The target is the Cyanovirin-N domain-containing protein from leotiomyceta.

Target sequence: MKFLVLLLGAAYVSAAVVEPRRGGNRKAGSQTTSAAAAATGAATSGASGSTQVFTEIGGVPGNECLTFRNNGEIVDAACVDTAADRQMTPTTLSSGDAALKVQRTFTAGFRPDLVDVDACVGFNGTHFRAEDCTASGIELVTLQNGELVASGGACASGHDDAAQMTVDTQGQSCASYTTTNVTPSTS

Starting nanobody, numbered sequentially along the chain: QVQLVESGGGLVQTGGSLRLSCAASGRVSLIRFMGWFRQAPGKEREFVSSIFPGGGAIFYANSVKGRFTISRDNAKNTVYLQMNSLKAEDTAVYYCAAEVHDPNDDYSSDPIIYWGQGTQVTVSS

Every structure and every binding outcome described here is computed, and none has been measured in an experiment.

### Trial 1: Arg32 to Pro, Phe52 to Tyr

This candidate edits Arg32 in CDR1 to Pro and Phe52 in CDR2 to Tyr. It ranks far lower than the parent, here the starting design. In the parent, Arg32 forms a salt bridge with target Glu73 and a hydrogen bond to Gln164, despite sitting near the like-charged Arg69. Pro32 keeps no steady contact. Tyr52 gives up His127, stays on Arg129, and gains Glu73 and a hydrogen bond to the backbone of Asn71. Losing the positive charge opposite Glu73 probably hurts, though the two edits cannot be separated. The parent stays.

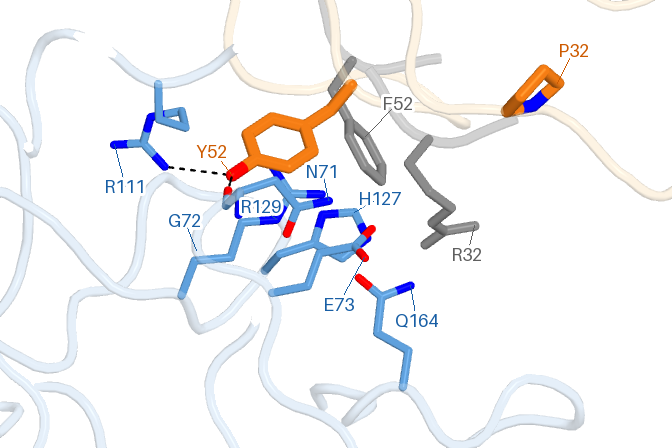
Close-up of Arg32 to Pro and Phe52 to Tyr, with the old side chains gray, the new ones orange and target residues including Glu73, Arg129 and Gln164 blue. These views use one predicted model apiece and draw its polar contacts as dashes; a bond that most other predictions lack is treated as absent in the text.

### Trial 2: Phe33 to Gln, Phe59 to Leu

Phe33 in CDR1 becomes Gln, and Phe59 in CDR2 becomes Leu. Computed binding goes down sharply. Phe33 packs against target Asn71, Phe110 and Arg111, whereas Gln33 keeps only Phe110. Leu59 holds the same neighbors as Phe59, Arg111 and Asp113. Arg32 also loses its hydrogen bond to Gln164. A polar side chain is likely a poor partner for Phe110, but the smaller Leu59 may contribute too. The parent is unchanged.

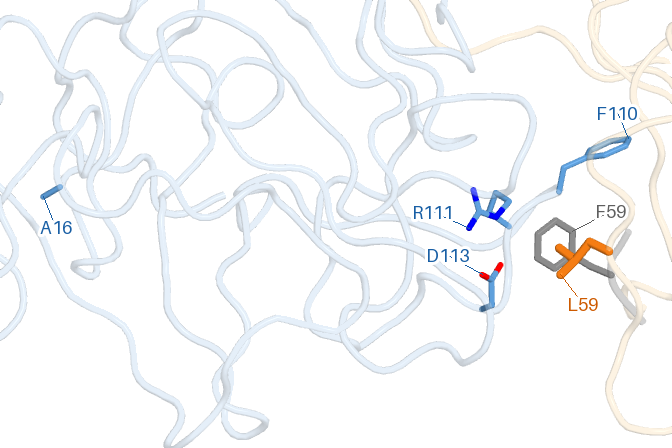
Close-up of Phe59 to Leu, with target residues Phe110, Arg111 and Asp113.

### Trial 3: Glu99 to Asp, Tyr107 to Trp

Both edits fall in CDR3: Glu99 to Asp and Tyr107 to Trp. The candidate ranks about level with the parent, which is kept. Asp99 retains the hydrogen bond to target Asn71 and gains a salt bridge with Arg69, but its charge now lies near Glu73. Trp107 leaves Val75, Ala162 and Ala163 and hardly meets the target. Elsewhere, His101 and Pro103 gain packing while Asp110 and Pro111 lose theirs. These gains and losses may roughly cancel.

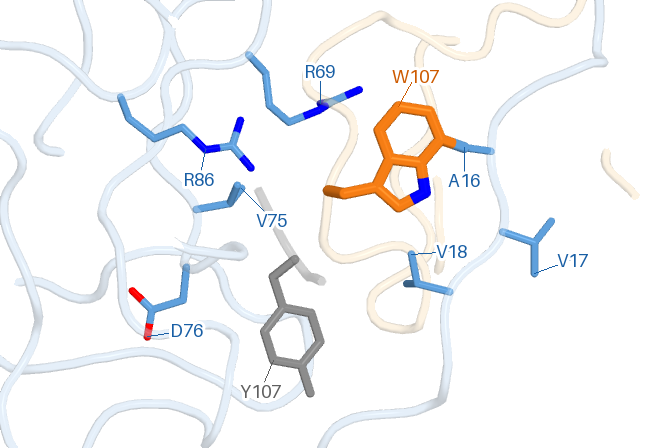
Close-up of Tyr107 to Trp, with target residues including Arg69, Val75 and Arg86.

### Trial 4: Ala97 to Met, Ile113 to His

Here Ala97 becomes Met and Ile113 becomes His, both in CDR3. Computed binding falls steeply, and the model finds no placement it can trust, so the new contacts cannot be read. In the parent, both residues pack on target Phe110. Extra bulk at 97 and a more polar ring at 113 could each disturb that apolar contact; the pair does not show which matters more. The parent remains in place.

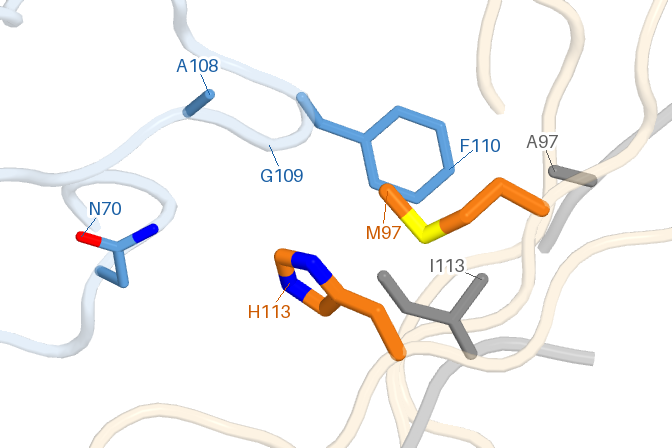
Close-up of Ile113 to His and Ala97 to Met, with target residues including Gly109 and Phe110.

### Trial 5: Ser108 to Pro

This single edit turns Ser108 in CDR3 into Pro. The candidate ranks lower, and the parent holds. Ser108 only grazes target Ala77 and Arg86. Pro108 looks better locally, packing on Thr67, Val75 and Ala77, with a backbone hydrogen bond to Arg69. But the pose shifts: Tyr107 loses Ala163, and Asp110 loses both its packing on Asn70 and its hydrogen bond to that residue's backbone. Those losses may outweigh the local gain.

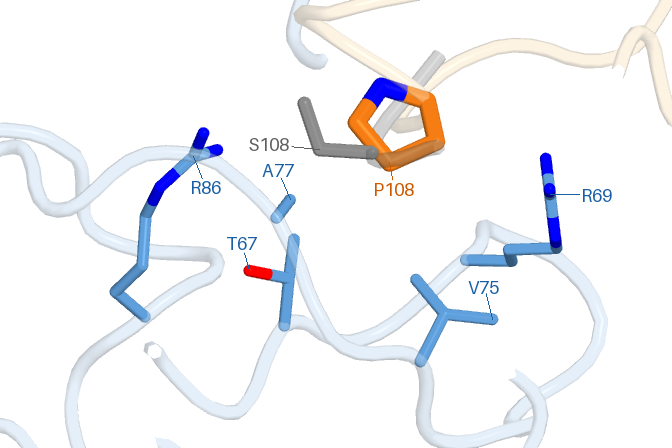
Close-up of Ser108 to Pro, the old binder laid onto the new pose, with target residues including Thr67, Arg69, Val75 and Ala77.

### Trial 6: Pro111 to Leu

Pro111, late in CDR3, becomes Leu. Computed binding goes up, and Leu111 is carried forward in a new parent. Both side chains pack on target Arg69, so the direct contact barely changes. Around it, Ser109 gains packing on Arg69 and a hydrogen bond to Asp85, while Asp110 loses its contacts with Asn70. This exchange does not clearly explain the improvement.

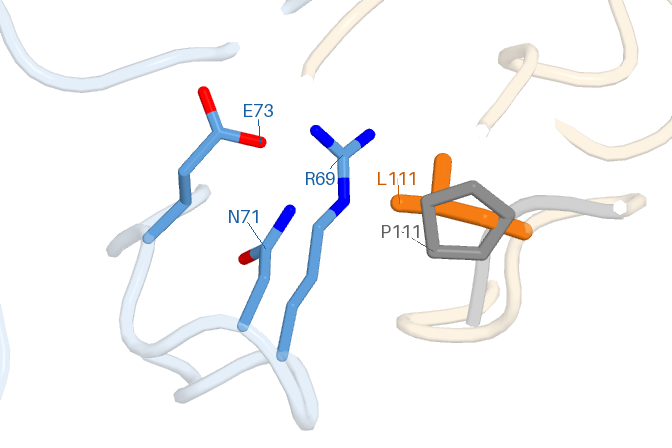
Close-up of Pro111 to Leu, with target residues Arg69, Asn71 and Glu73.

### Trial 7: Ser50 to Tyr, Phe59 to Pro

Two CDR2 residues change: Ser50 to Tyr and Phe59 to Pro. The candidate ranks far below the parent, and the model offers no dependable pose. The parent's Ser50 packs on target Phe110 and hydrogen-bonds to its backbone, while Phe59 packs on Arg111 and Asp113. A large ring at 50 may not fit where a small serine does, but the loss of Phe59 is an equally open explanation. Neither edit is kept.

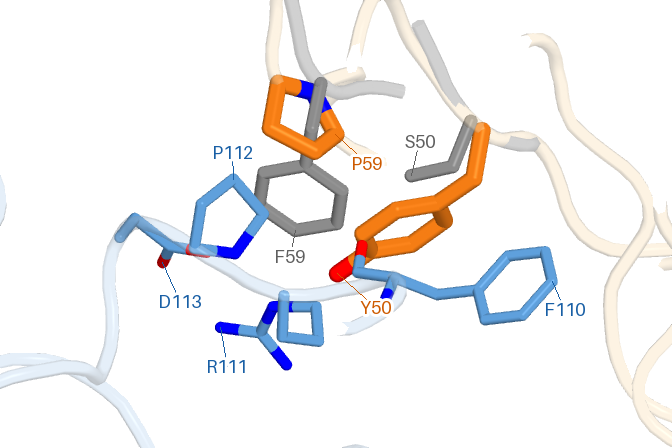
Close-up of Ser50 to Tyr and Phe59 to Pro, the variant laid onto the earlier design's pose, with target residues Phe110, Arg111, Pro112 and Asp113.

### Trial 8: Phe59 to Val, Leu111 to Tyr

Phe59 in CDR2 becomes Val, and Leu111 in CDR3 becomes Tyr. There is essentially no change in rank, so the parent stays. Val59 packs on target Pro112 and Asp113, no longer on Arg111. Tyr111 adds packing on Asn71 and Glu73 and hydrogen bonds to Glu73 and Gln164. Meanwhile His101 loses its hydrogen bond to Arg69, and Ser109 its packing there. Tyr111's new contacts are perhaps offset by losses elsewhere.

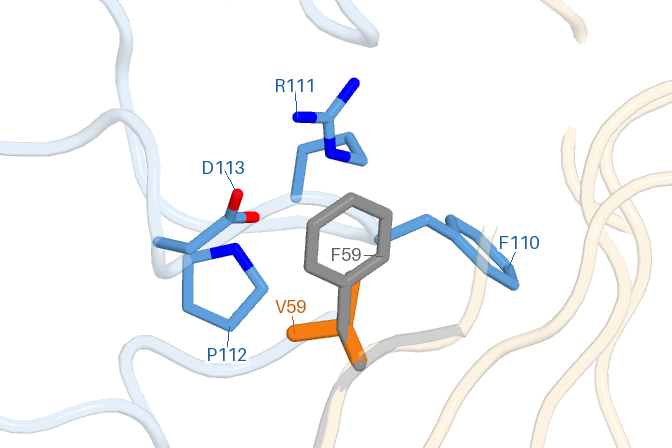
Close-up of Phe59 to Val, the old binder laid onto the new pose, with target residues Phe110, Arg111, Pro112 and Asp113.

### Trial 9: Arg32 to Tyr, Phe33 to Asn

Neighboring CDR1 residues change together, Arg32 to Tyr and Phe33 to Asn. Computed binding drops by a wide margin. Tyr32 makes only marginal contact with target Arg69 and Gln164, and the salt bridge with Glu73 is gone. Asn33 keeps Phe110 but loses Asn71 and Arg111. Phe52 also moves off His127 and Arg129. Losing a charge and an apolar side chain together plausibly accounts for the fall, in unknown shares. The parent carries on.

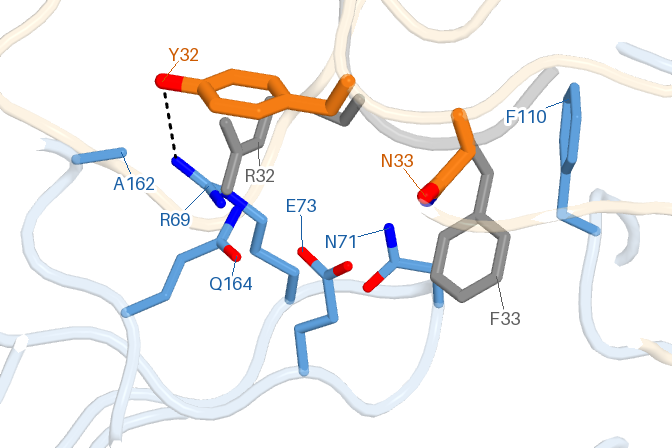
Close-up of Arg32 to Tyr and Phe33 to Asn, the old binder laid onto the new pose, with target residues including Arg69, Glu73, Phe110 and Gln164.

### Trial 10: Arg32 to Gln

Arg32 is edited alone, to Gln. The candidate ranks lower than the parent, which is retained. Gln32 is polar but uncharged: it loses the salt bridge and packing with target Glu73, and only brushes Asn71 and Gln164. Phe33 gains packing on Glu73, while Phe52 loses Arg129. With no partner edit to blame, this supports the inference that the positive charge at 32 is useful.

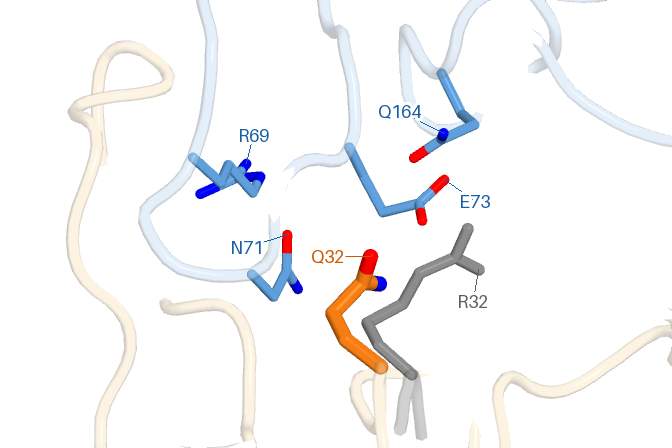
Close-up of Arg32 to Gln, with target residues Arg69, Asn71, Glu73 and Gln164.

### Trial 11: Phe33 to Leu, Ser109 to Ala

Phe33 in CDR1 becomes Leu, and Ser109 in CDR3 becomes Ala. This candidate ranks higher, and both edits enter the new parent. Leu33 still packs on target Asn71 and Phe110, though not on Arg111. Ala109 gives up the contact with Asp85 but makes a backbone hydrogen bond to Arg69. Leu33 at least preserves an apolar contact with Phe110; how the gain divides between the edits is unknown.

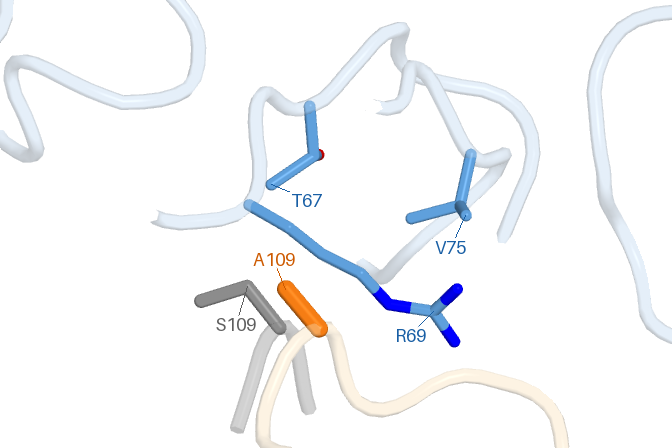
Close-up of Ser109 to Ala, the old binder laid onto the new pose, with target residues Thr67, Arg69 and Val75.

### Trial 12: Phe52 to Asp, Gly55 to Tyr

In CDR2, Phe52 becomes Asp and Gly55 becomes Tyr. Computed binding goes down heavily. Phe52 packs on target Asn71, Glu73 and Arg129 in the parent; Asp52 instead puts a negative charge near Glu73, a likely source of repulsion. Tyr55 does gain packing on His127 and a hydrogen bond to Asp160. Arg32 loses its packing on Glu73, and Ser50 its hydrogen bond to the backbone of Phe110. The parent is kept.

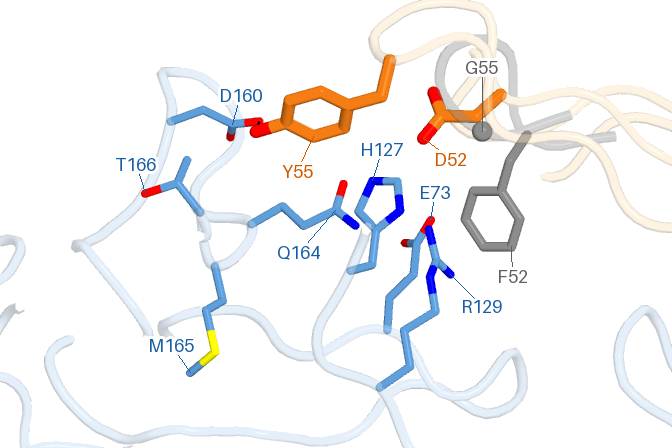
Close-up of Phe52 to Asp and Gly55 to Tyr, with target residues including Glu73, His127, Arg129 and Asp160.

### Trial 13: Gly55 to Asn

Gly55 is now edited alone, to Asn. The candidate ranks far lower, leaving the parent as it was. Gly55 scarcely meets target Thr126 and His127, whereas Asn55 packs on His127 and hydrogen-bonds to it. Even so, the shifted pose costs Arg32 its packing on Glu73 and Gln164, and Ser50 its hydrogen bond to the backbone of Phe110. The local gain apparently does not pay for those losses.

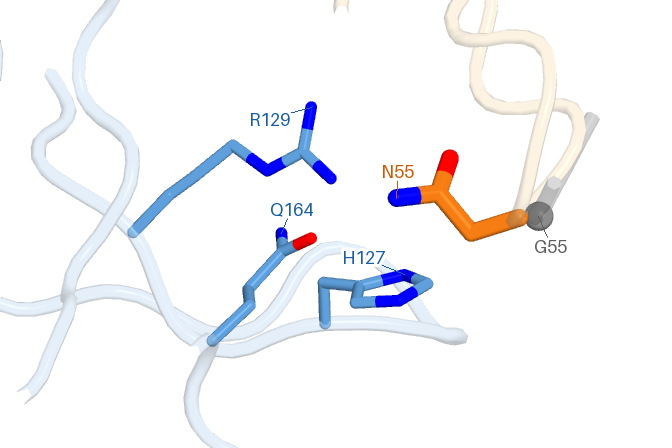
Close-up of Gly55 to Asn, the old binder laid onto the new pose, with target residues His127, Arg129 and Gln164.

### Trial 14: Leu33 to Met, Gly55 to Asp

Leu33 in CDR1 becomes Met, and Gly55 in CDR2 becomes Asp. Computed binding goes up, and both edits join the parent. Met33 packs on target Phe110 and Arg111. Asp55 hydrogen-bonds to Asn124, Thr126 and His127, and forms a salt bridge with Arg129. That opposite-charge pairing, which Asn55 could not make, is a reasonable explanation, though Met33 may share the credit.

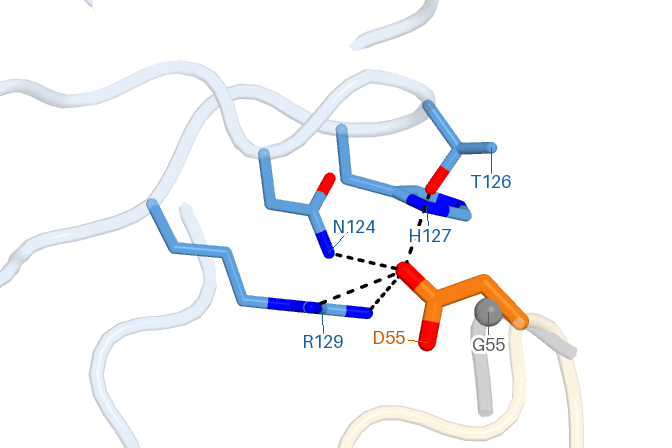
Close-up of Gly55 to Asp, the old binder laid onto the new pose, with target residues Asn124, Thr126, His127 and Arg129.

### Trial 15: Ser50 to Phe, Ala98 to Val

Ser50 in CDR2 becomes Phe, and Ala98 in CDR3 becomes Val. The candidate ranks far lower, and the parent stands. Phe50 packs on target Phe110 and Arg111 but lacks Ser50's hydrogen bond to the backbone of Phe110. Val98, like Ala98, is only marginally in contact. Met33 loses Arg111, and Phe47 loses Phe110. The bulk at 50 may push neighbors away, though Val98 cannot be excluded as a cause.

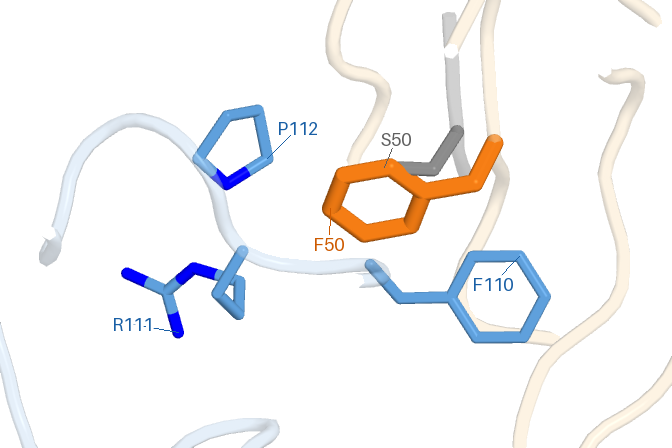
Close-up of Ser50 to Phe, with target residues Phe110, Arg111 and Pro112.

### The final design

The best design is the parent from trial 14, carrying Phe33 to Met, Gly55 to Asp, Ser109 to Ala and Pro111 to Leu. It is predicted to bind far better than the start.

Final nanobody: QVQLVESGGGLVQTGGSLRLSCAASGRVSLIRMMGWFRQAPGKEREFVSSIFPGDGAIFYANSVKGRFTISRDNAKNTVYLQMNSLKAEDTAVYYCAAEVHDPNDDYSADLIIYWGQGTQVTVSS

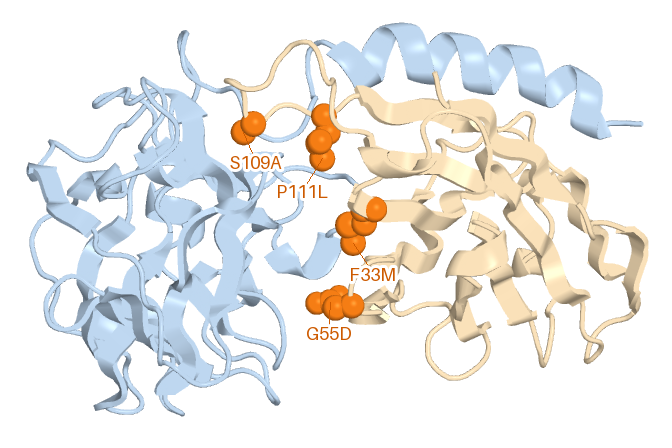
The whole final complex, target pale blue and binder pale orange, with the side chains that differ from the start as orange spheres.

### What this target wants from a binder

The predictions favor an apolar surface around target Phe110. Position 33 works with Phe, Leu or Met, while Gln and Asn appear only in candidates that rank far lower, each beside another edit. Phe37, Phe47, Ala97 and Ile113 pack there too. Position 50 seems to want a small, polar Ser: Tyr and Phe both accompany steep drops, again in pairs.

Charge matters on either side. Arg32 faces Glu73, and its replacement by Gln alone lowers the ranking. Asp55 pairs with Arg129, while Asn alone at that position fares far worse. A negative charge at 52, near Glu73, looks best avoided, and aromatic Phe52 is the safer choice.

In CDR3, Leu111 against Arg69 is favored over Pro, and Ala109 is tolerated, perhaps helpful. Pro108 is disfavored. Position 59 is less settled: Val held level alongside Tyr111, whereas Leu and Pro came with large losses in other pairs.

The broader lesson is that a new local contact is not enough. Asn55 and Pro108 each gain one, yet rank lower as contacts elsewhere are lost.